# Design review: a minibinder against a YbaB/EbfC family protein

Target, a YbaB/EbfC family DNA-binding protein from Micromonosporaceae: MSTSWHEEIERAYAELERSQEAIAQVQRDMSDRRVTVTAPNRALVVVVDASGTVVDITFPTRAYRSMAGPELGALLIETIAEARQRATDELASMFSALLPDSMPIADLINGTTDIDQMINEGMRLIRDQPGPPSTGRG

Starting design, an 84-residue minibinder: GEDDGEDEFEETERDRREEAERERRIQKVIRMIKIIVVLDILIFILKVIYKRRGPEEVKELMERVKELERAAKRELEEVVREPD

This is the structural model for those sequences.
Amino acid sequence: MSTSWHEEIERAYAELERSQEAIAQVQRDMSDRRVTVTAPNRALVVVVDASGTVVDITFPTRAYRSMAGPELGALLIETIAEARQRATDELASMFSALLPDSMPIADLINGTTDIDQMINEGMRLIRDQPGPPSTGRG
Amino acid sequence: GEDDGEDEFEETERDRREEAERERRIQKVIRMIKIIVVLDILIFILKVIYKRRGPEEVKELMERVKELERAAKRELEEVVREPD
Repeated sequence: MSTSWHEEIERAYAELERSQEAIAQVQRDMSDRRVTVTAPNRALVVVVDASGTVVDITFPTRAYRSMAGPELGALLIETIAEARQRATDELASMFSALLPDSMPIADLINGTTDIDQMINEGMRLIRDQPGPPSTGRG
Repeated sequence: GEDDGEDEFEETERDRREEAERERRIQKVIRMIKIIVVLDILIFILKVIYKRRGPEEVKELMERVKELERAAKRELEEVVREPD
């Protein structure tokens, strides 16, 4: 009699469970994932984890010896920023596969979008029903 | 006759209304589940931001998102349990 309702609800909950398991797998992968960026002329190498935390900096050549201190510092900042951006992009890509409606996840992590605005929109969706978008309909 | 025909018509229209209401509830369940998934991802992103920027900027946002997720889960449970 009501098997359609129970089947639809069960399918929806299965999708939730699958999504939550995928999120947990991303969390597990973060601790093992590394992003490596090599500066020009292999002057230095930066390794970050998936969250963007720097876990290693090495100098595979002697190129750094011909750099002034401020020049080397600037290269470090640039290389770390690139490594963090790559890690952010990889993380955003993993979540885009989980959600058909892509969020600007990279922008969220970088702080270039308003999280408060997203929270307020979510609250509106929970409280409001989808209404007609027309204000000029007769 | 006539009474049997009217009763069958009334039953068919009631069945249509019940099916329409059930469909609306199913769509609401699906929407709430999608919101919960988005909120779970946002909580994870806030944990990443916490590691990059420290706890002071993120703590209030994290609590607000968790509160929103609790509200969404309560609403989902109410929709699933509502009698027809």

The site was an extended, mostly helical and hydrophobic surface. The binder's first helix followed the target from Trp5 through Leu16 to Met30, met a patch around Phe95, Leu99 and Ile109, and ended near the Ser51 loop. Its second helix lay along the target from Ile115 to Ile126 and returned toward Tyr13.

All structures and outcomes here were computed, so they describe predicted interface quality without experimental support. Each trial applied substitutions to the incumbent, the best design up to that point.

## Trial 1

Ile26→Gln and Ile49→Val altered the binder's first helix. Ile26 had rested against target Trp5 and Glu8, and Ile49 against target Ile109. The pair came out behind in the prediction and was dropped. Gln26 kept both neighbours and hydrogen-bonded to Glu8, whereas Val49 only grazed Ile109. Lost hydrophobic surface may have outweighed the new bond, though neither substitution was isolated.

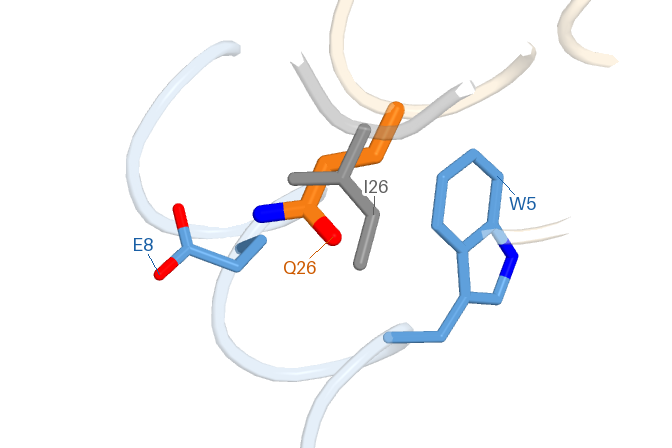
Ile26→Gln beside target Trp5 and Glu8, with the old side chain gray, the new one orange and target residues blue. These views use one predicted model apiece and draw its polar contacts as dashes; some don't hold up in repeat predictions, and the text doesn't count them.

## Trial 2

This trial combined Arg25→Leu, Phe44→Val, Arg53→Thr and Val80→Ala. On the target, Arg25 had touched Trp5, Phe44 had spanned Val26, Gln27, Met30, Leu91 and Phe95, Arg53 had hydrogen-bonded to the Asn110 backbone, and Val80 had met Ile9 and Tyr13.

The prediction was essentially unchanged, and the incumbent stayed. Leu25 still touched Trp5, Val44 lost target Val26 and Leu91, and Thr53 had no lasting contact. Ala80 kept Tyr13 and formed a backbone hydrogen bond to Trp5. Gains and losses may have cancelled.

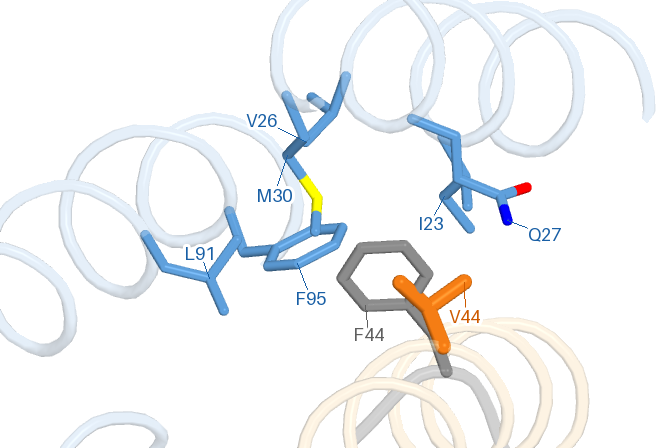
Phe44→Val among target Ile23, Val26, Gln27, Met30, Leu91 and Phe95.

## Trial 3

Arg64→Ser replaced a second-helix residue that had formed a salt bridge with target Asp116, lain against Ile119 and hydrogen-bonded to Asn120. The modelled interaction got weaker, so arginine stayed. Ser64 lost both polar contacts and scarcely reached Ile119, suggesting that this position needed a long side chain to reach the target helix.

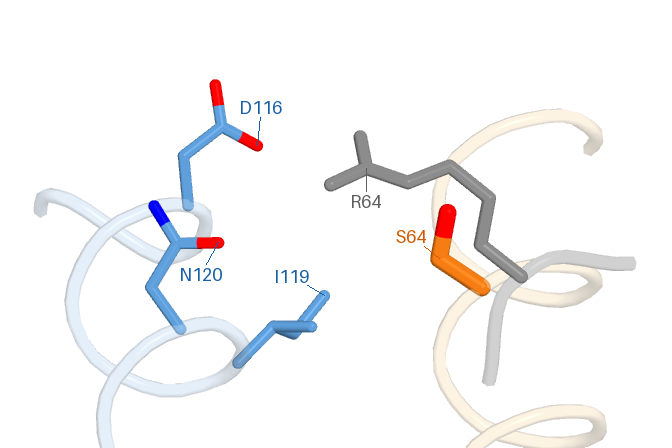
Arg64→Ser opposite target Asp116, Ile119 and Asn120.

## Trial 4

Ile33→Leu changed a contact with target Ala12 and Leu16, while Phe44→Leu removed the ring lying among target Val26, Gln27, Met30, Leu91 and Phe95. The variant was inferior by the score and was set aside. Leu33 added target Tyr13, but Leu44 lost Val26 and Leu91. The missing ring may have mattered, yet trial 2 lost the same contacts at no net cost, so Leu33 could also have been responsible.

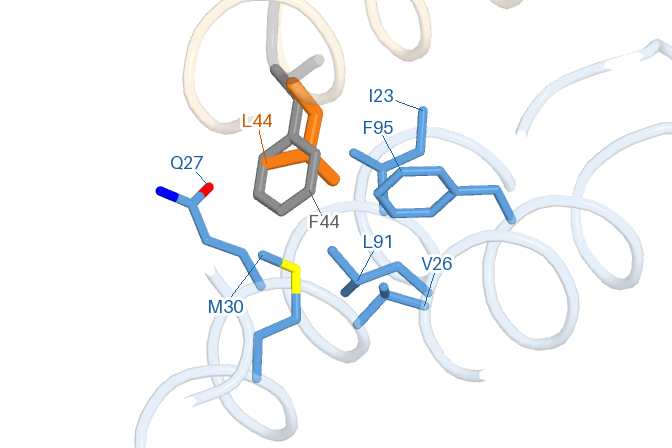
Phe44→Leu with target Ile23, Val26, Gln27, Met30, Leu91 and Phe95.

## Trial 5

The substitutions were Arg31→Glu, Leu46→Ile, Lys47→Arg and Arg53→Ser. The first three positions had brushed target Leu125, Ile115 and Gln27, respectively, and Arg53 had bonded to the target's Asn110 backbone. The set was predicted to destabilize the complex and was not kept. Glu31 grazed target Gln129, and the other new residues made no persistent contact. Several small losses at the rim plausibly added up.

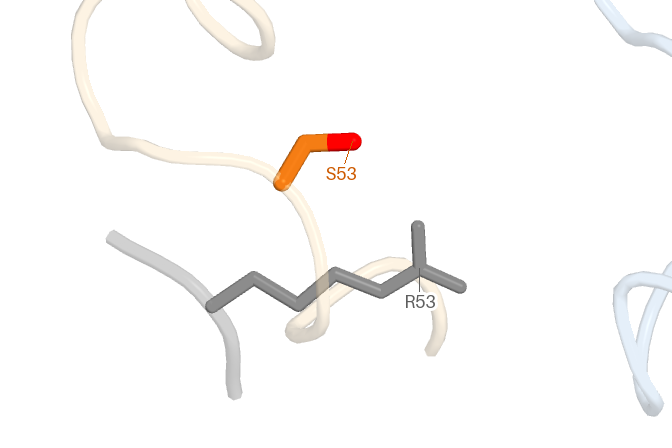
Arg53→Ser, with the old binder laid onto the new pose and no target residue near enough to draw.

## Trial 6

Arg25→Gln accompanied Leu68→Phe. Arg25 had leaned on target Trp5, and Leu68 had nestled among target Ile119, Gly122, Met123 and Ile126. The incumbent stayed, as this design came out behind in the prediction. Gln25 hardly met Trp5, and Phe68 retained only Ile119 and Met123. The rigid ring may have fitted the hollow at Gly122 poorly, although its effect was not isolated.

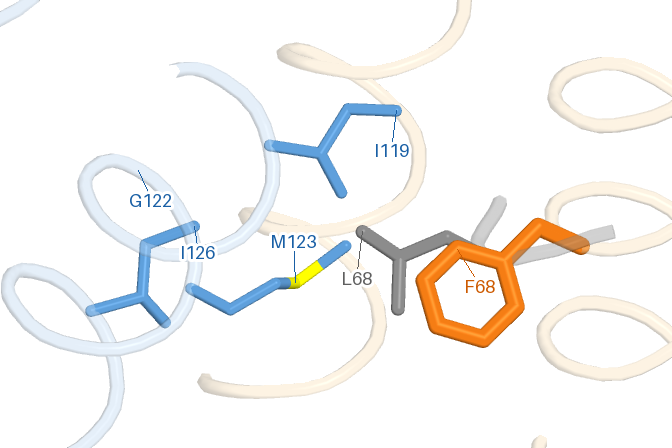
Leu68→Phe against target Ile119, Gly122, Met123 and Ile126.

## Trial 7

Arg22→Lys, Arg31→Leu, Met32→Leu and Ile45→Arg all fell in the first helix. The original residues had, in order, touched target Trp5, grazed Leu125, met Ile126 and lain against Ile105 and Leu108. The result was far inferior by the score and was discarded. No reliable pose emerged, so new contacts could not be read. Placing arginine's charge in a hydrophobic patch was a plausible but unproven cause.

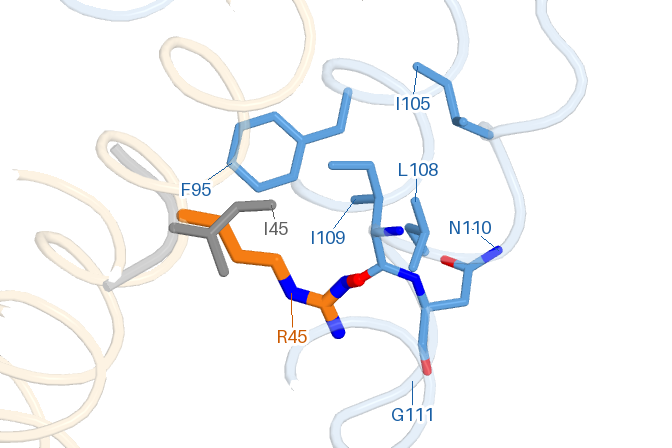
Ile45→Arg near target Phe95, Ile105, Leu108 and Ile109.

## Trial 8

Lys28→Tyr, Val29→Thr, Ile33→Leu and Asp40→Asn were made together. Lys28 had skimmed target Gln129, Val29 had touched target Ile9, Ile33 had met target Ala12 and Leu16, and Asp40 had hydrogen-bonded to target Gln20. The design fell far behind in the prediction and was dropped. The binder could not be placed with confidence. Changing shape and polarity at several points along one helical face may have spoiled the fit.

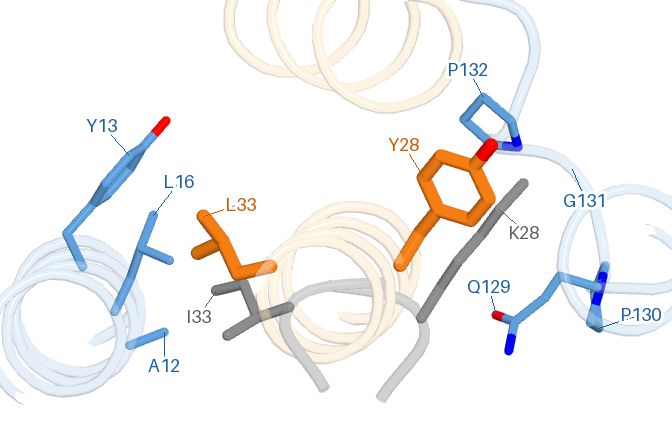
Ile33→Leu and Lys28→Tyr with target Ala12, Tyr13, Leu16 and Gln129 through Pro132.

## Trial 9

Val65→Phe enlarged a second-helix residue that had sat against target Ile119. The modelled interaction weakened, and valine was retained. Phe65 found no partner beyond Ile119. Contacts shifted elsewhere, with some gained but binder Arg25 losing target Trp5 and binder Phe44 losing target Leu91. The added bulk probably disturbed how the helices sat.

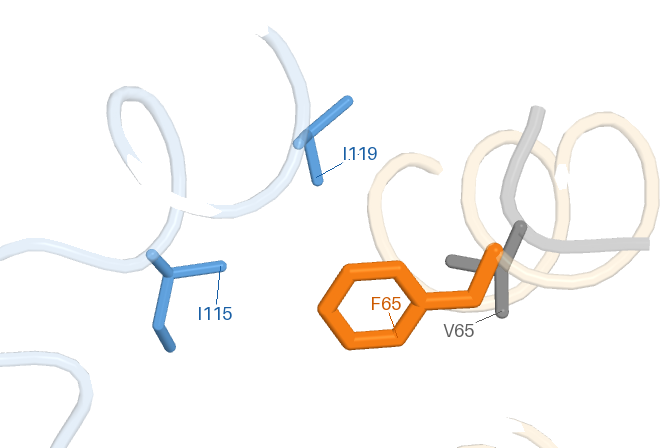
Val65→Phe beside target Ile115 and Ile119.

## Trial 10

Val80→Ala, on its own, trimmed a residue late in the second helix that had touched target Ile9 and Tyr13. It came out ahead in the prediction and entered the incumbent. Ala80 kept only Tyr13, but binder Glu82 gained a hydrogen bond to target His6, and binder Ala71 reached target Ile126. The smaller, helix-favoring residue may have let this end settle closer, a benefit perhaps masked in trial 2.

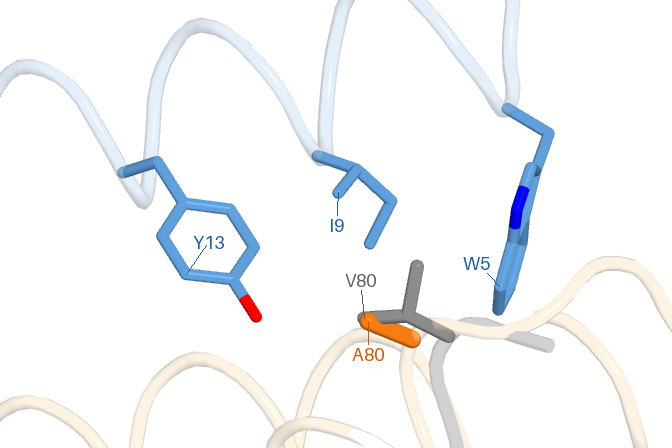
Val80→Ala with target Trp5, Ile9 and Tyr13.

## Trial 11

Leu61→His was paired with Pro83→Val. Leu61 had contacted target Ile115, and Pro83, in the binder's tail, had rested on target Trp5. The pair was inferior by the score and was not adopted. His61 kept Ile115 and added a hydrogen bond to target Asp116, while Val83 moved from Trp5 to target Ile9. Losing the contact between proline and tryptophan may have outweighed the new bond.

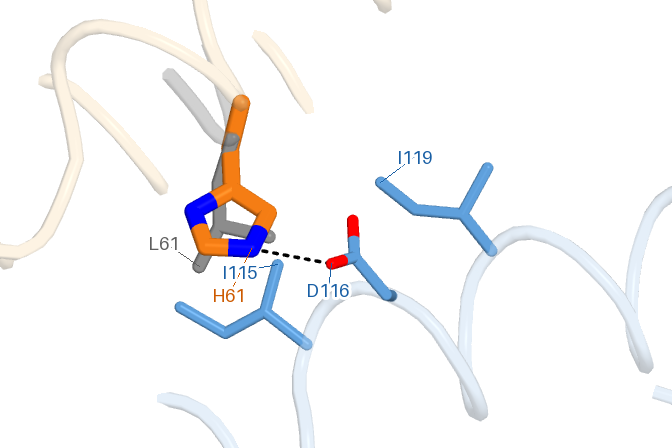
Leu61→His facing target Ile115, Asp116 and Ile119.

## Trial 12

This trial brought Leu42→Ile, Ala72→Thr, Glu75→Gln and Glu77→Phe. Leu42 had met target Met103, Ala72 and Glu75 had touched target Ile126, and Glu77 had brushed target Tyr13. Together they were predicted to destabilize the complex, leaving the incumbent in place. The pose shifted, with Ile42 and Thr72 making only glancing contacts and Gln75 and Phe77 none that lasted. The new β-branched side chains may have fitted these helical positions less well.

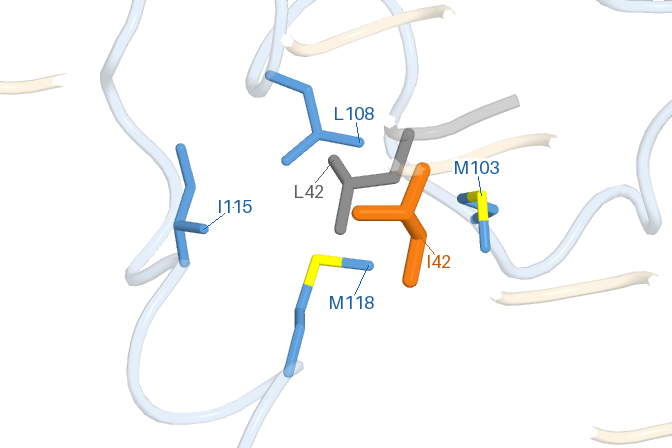
Leu42→Ile among target Met103, Leu108, Ile115 and Met118.

## Trial 13

Ile36→Ser changed a residue midway along the first helix that had lain against target Leu16. The variant came out far behind in the prediction and was rejected. It gave no dependable pose to inspect. Since serine is small, polar and less inclined to form helices, the outcome suggested that hydrophobic bulk here supported the interface, the binder's fold or both.

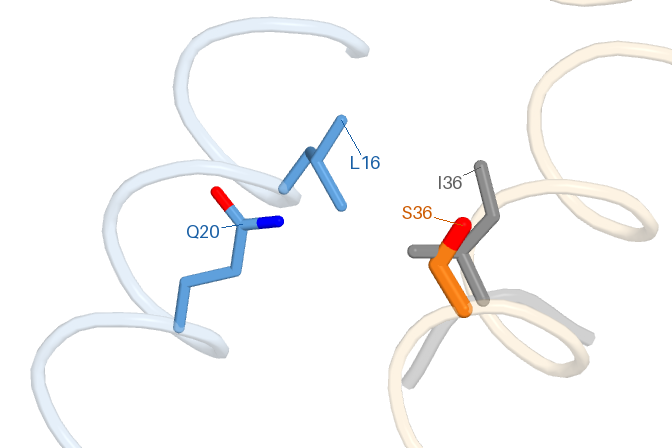
Ile36→Ser next to target Leu16 and Gln20.

## Trial 14

Arg22→Lys exchanged one positive side chain for another where the binder had leaned on target Trp5. The two designs were about level by the score, so arginine remained. Lys22 only skimmed Trp5, which implied that close contact from this position contributed little.

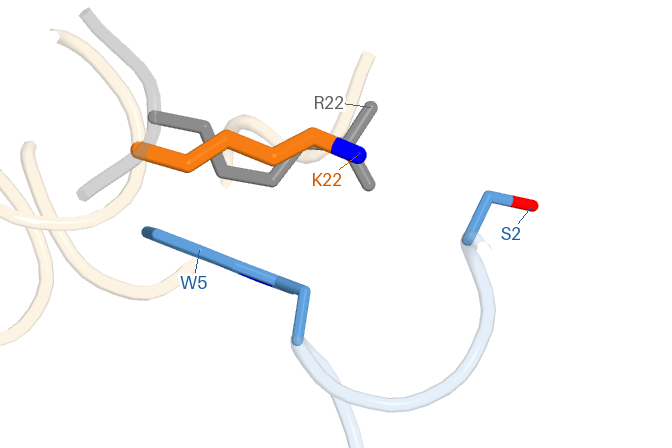
Arg22→Lys near target Ser2 and Trp5.

## Trial 15

Pro83→Val alone replaced the tail proline that had rested on target Trp5. The modelled interaction became weaker, and proline stayed. Val83 made only faint contact with target Ile9, and contacts along the binder's first helix rearranged. Proline probably both stiffened the tail and offered a ring to the tryptophan. Its loss could also have accounted for trial 11.

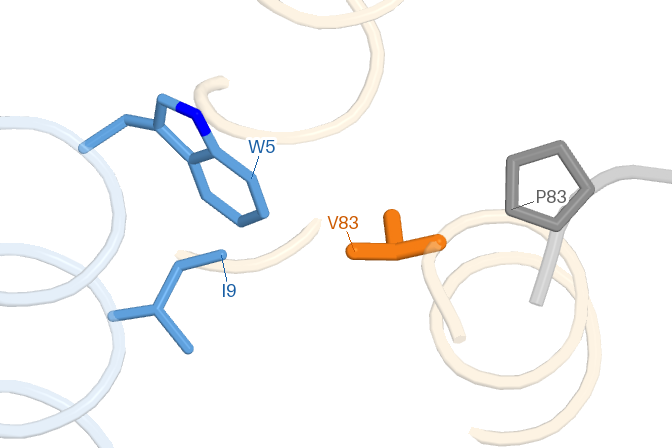
Pro83→Val with target Trp5 and Ile9, the old binder laid onto the new pose.

## Trial 16

Lys28→His came with Leu61→His. In the incumbent, Lys28 had formed a salt bridge with target Asp128, and Leu61 had touched target Ile115. The pair was predicted to stabilize the complex, and both were carried forward.

His28 had no stable partner, and His61 simply kept Ile115. Elsewhere, binder Ile45, Leu46 and Arg53 gained contacts with target Leu91, Ile115 and the Leu108 backbone, respectively, while binder Leu68 lost several. These mixed changes did not clearly explain the gain.

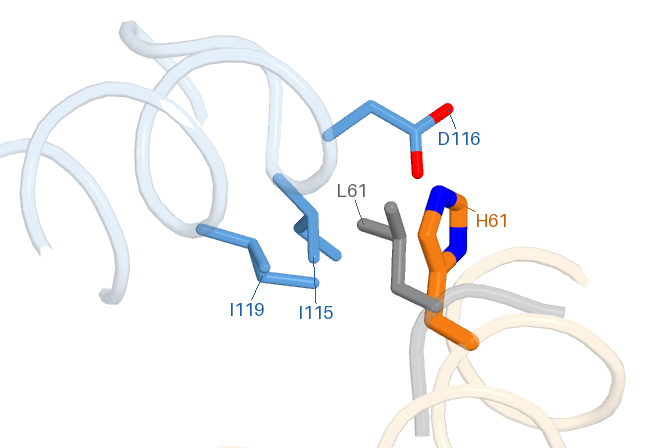
Leu61→His alongside target Ile115, Asp116 and Ile119.

## Trial 17

Val29→Met lengthened a first-helix side chain that had contacted target Ile9. By the score it was inferior, and the incumbent stood. Met29 reached target Trp5 as well as Ile9, but binder Ile45 lost target Leu91. The longer, more flexible chain may have cost more to accommodate than its extra contact returned.

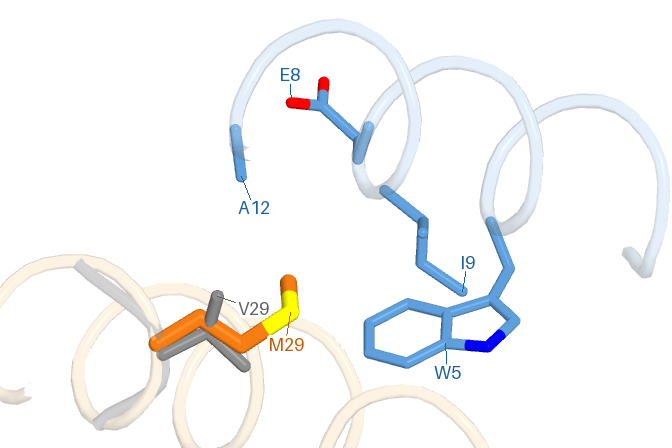
Val29→Met among target Trp5, Glu8, Ile9 and Ala12.

## Trial 18

Glu19→Ile, Ile33→Val, Ile41→Val and Arg64→Lys were combined. Glu19 had lacked a regular target partner, Ile33 had met target Ala12 and Leu16, and Ile41 had sat among target Ile23, Phe95, Leu98 and Leu99. Arg64 had paired with target Asp116 and lain along Ile119.

The modelled interaction got stronger, and this design became the incumbent. Ile19 remained off the interface, Val33 kept its partners, and Val41 gave up only Leu98. Lys64 held Ile119 without the salt bridge, while binder His61 gained Asp116 and Ile119. The smaller valines may have eased the fit, but no single substitution could be credited.

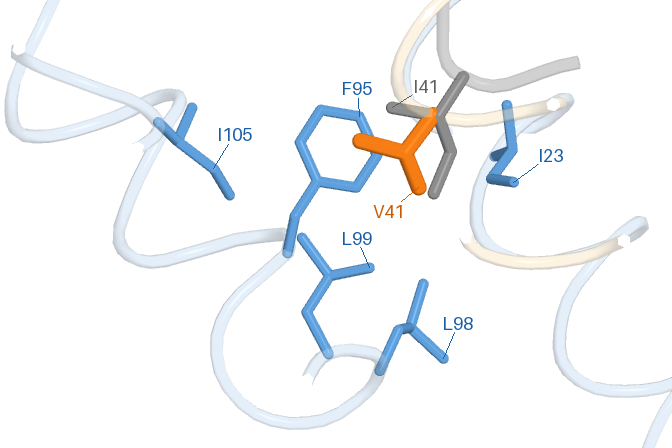
Ile41→Val among target Ile23, Phe95, Leu98, Leu99 and Ile105.

## Trial 19

Ile49→Arg and Pro83→Val replaced residues that had touched target Ile109 and Trp5, respectively. The variant came out behind in the prediction and was not kept. Arg49 still lay against Ile109, whereas Val83 left Trp5 and only brushed target Ile9. Given trial 15, the missing proline was a sufficient explanation, leaving the arginine's effect uncertain.

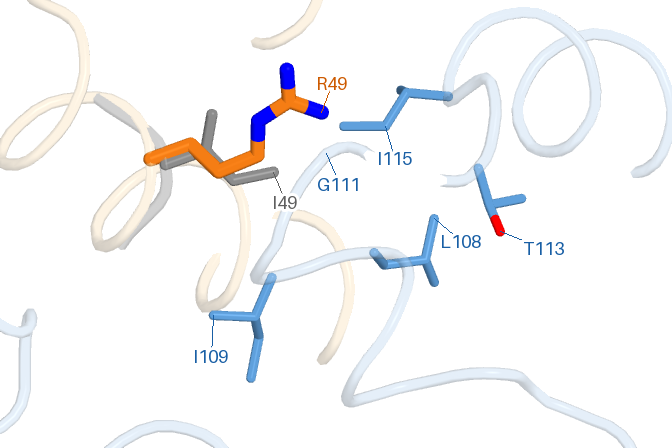
Ile49→Arg near target Leu108, Ile109, Gly111, Thr113 and Ile115.

## The final design and what the target wants

The best design overall came from trial 18: GEDDGEDEFEETERDRREIAERERRIQHVIRMVKIIVVLDVLIFILKVIYKRRGPEEVKEHMEKVKELERAAKRELEEVAREPD

It carried Glu19→Ile, Lys28→His, Ile33→Val, Ile41→Val, Leu61→His, Arg64→Lys and Val80→Ala, and came out far ahead of the start, with a confidently predicted interface. In the final model, His28 hydrogen-bonded to the backbone of target Pro130, and His61 to target Asp116.

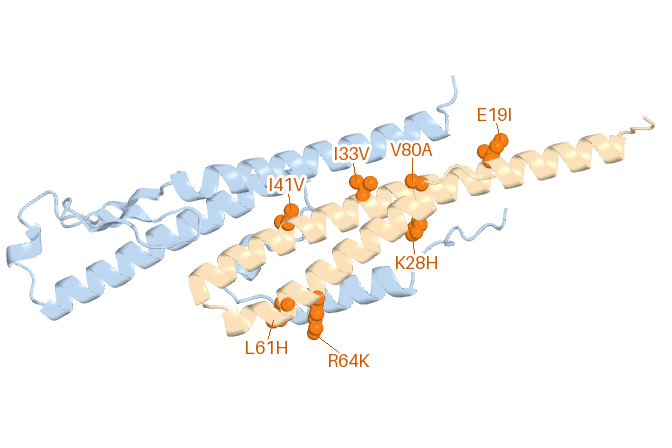
The final complex, with the target pale blue, the binder pale orange and side chains that differ from the start as orange spheres.

The predictions favored a continuous hydrophobic face on the binder's first helix. Ile36 against target Leu16 had the clearest support. Compact valines suited binder positions 29, 33 and 41, although the last two were introduced only within a group. Phe44 covered the target patch around Met30 and Phe95, without proof that its ring was essential, and Ile45 and Ile49 covered target Ile109. Binder Asp40 and Arg52 supplied hydrogen bonds, but neither was tested alone.

On the second helix, the predictions favored His61 near target Asp116, a long side chain such as lysine or arginine at 64, and modest aliphatic residues at 65 and 68 around target Ile119. They also favored a small Ala80 against target Tyr13 and the ring of Pro83 against target Trp5.

Single substitutions argued against serine at binder positions 36 and 64, methionine at 29, phenylalanine at 65 and valine at 83. Charge at 45, leucine at 33 and an aromatic ring at 68 were suspect only from combined trials. Overall, the predictions favored side chains that fitted the available space, and extra bulk or a new hydrogen bond did not reliably help.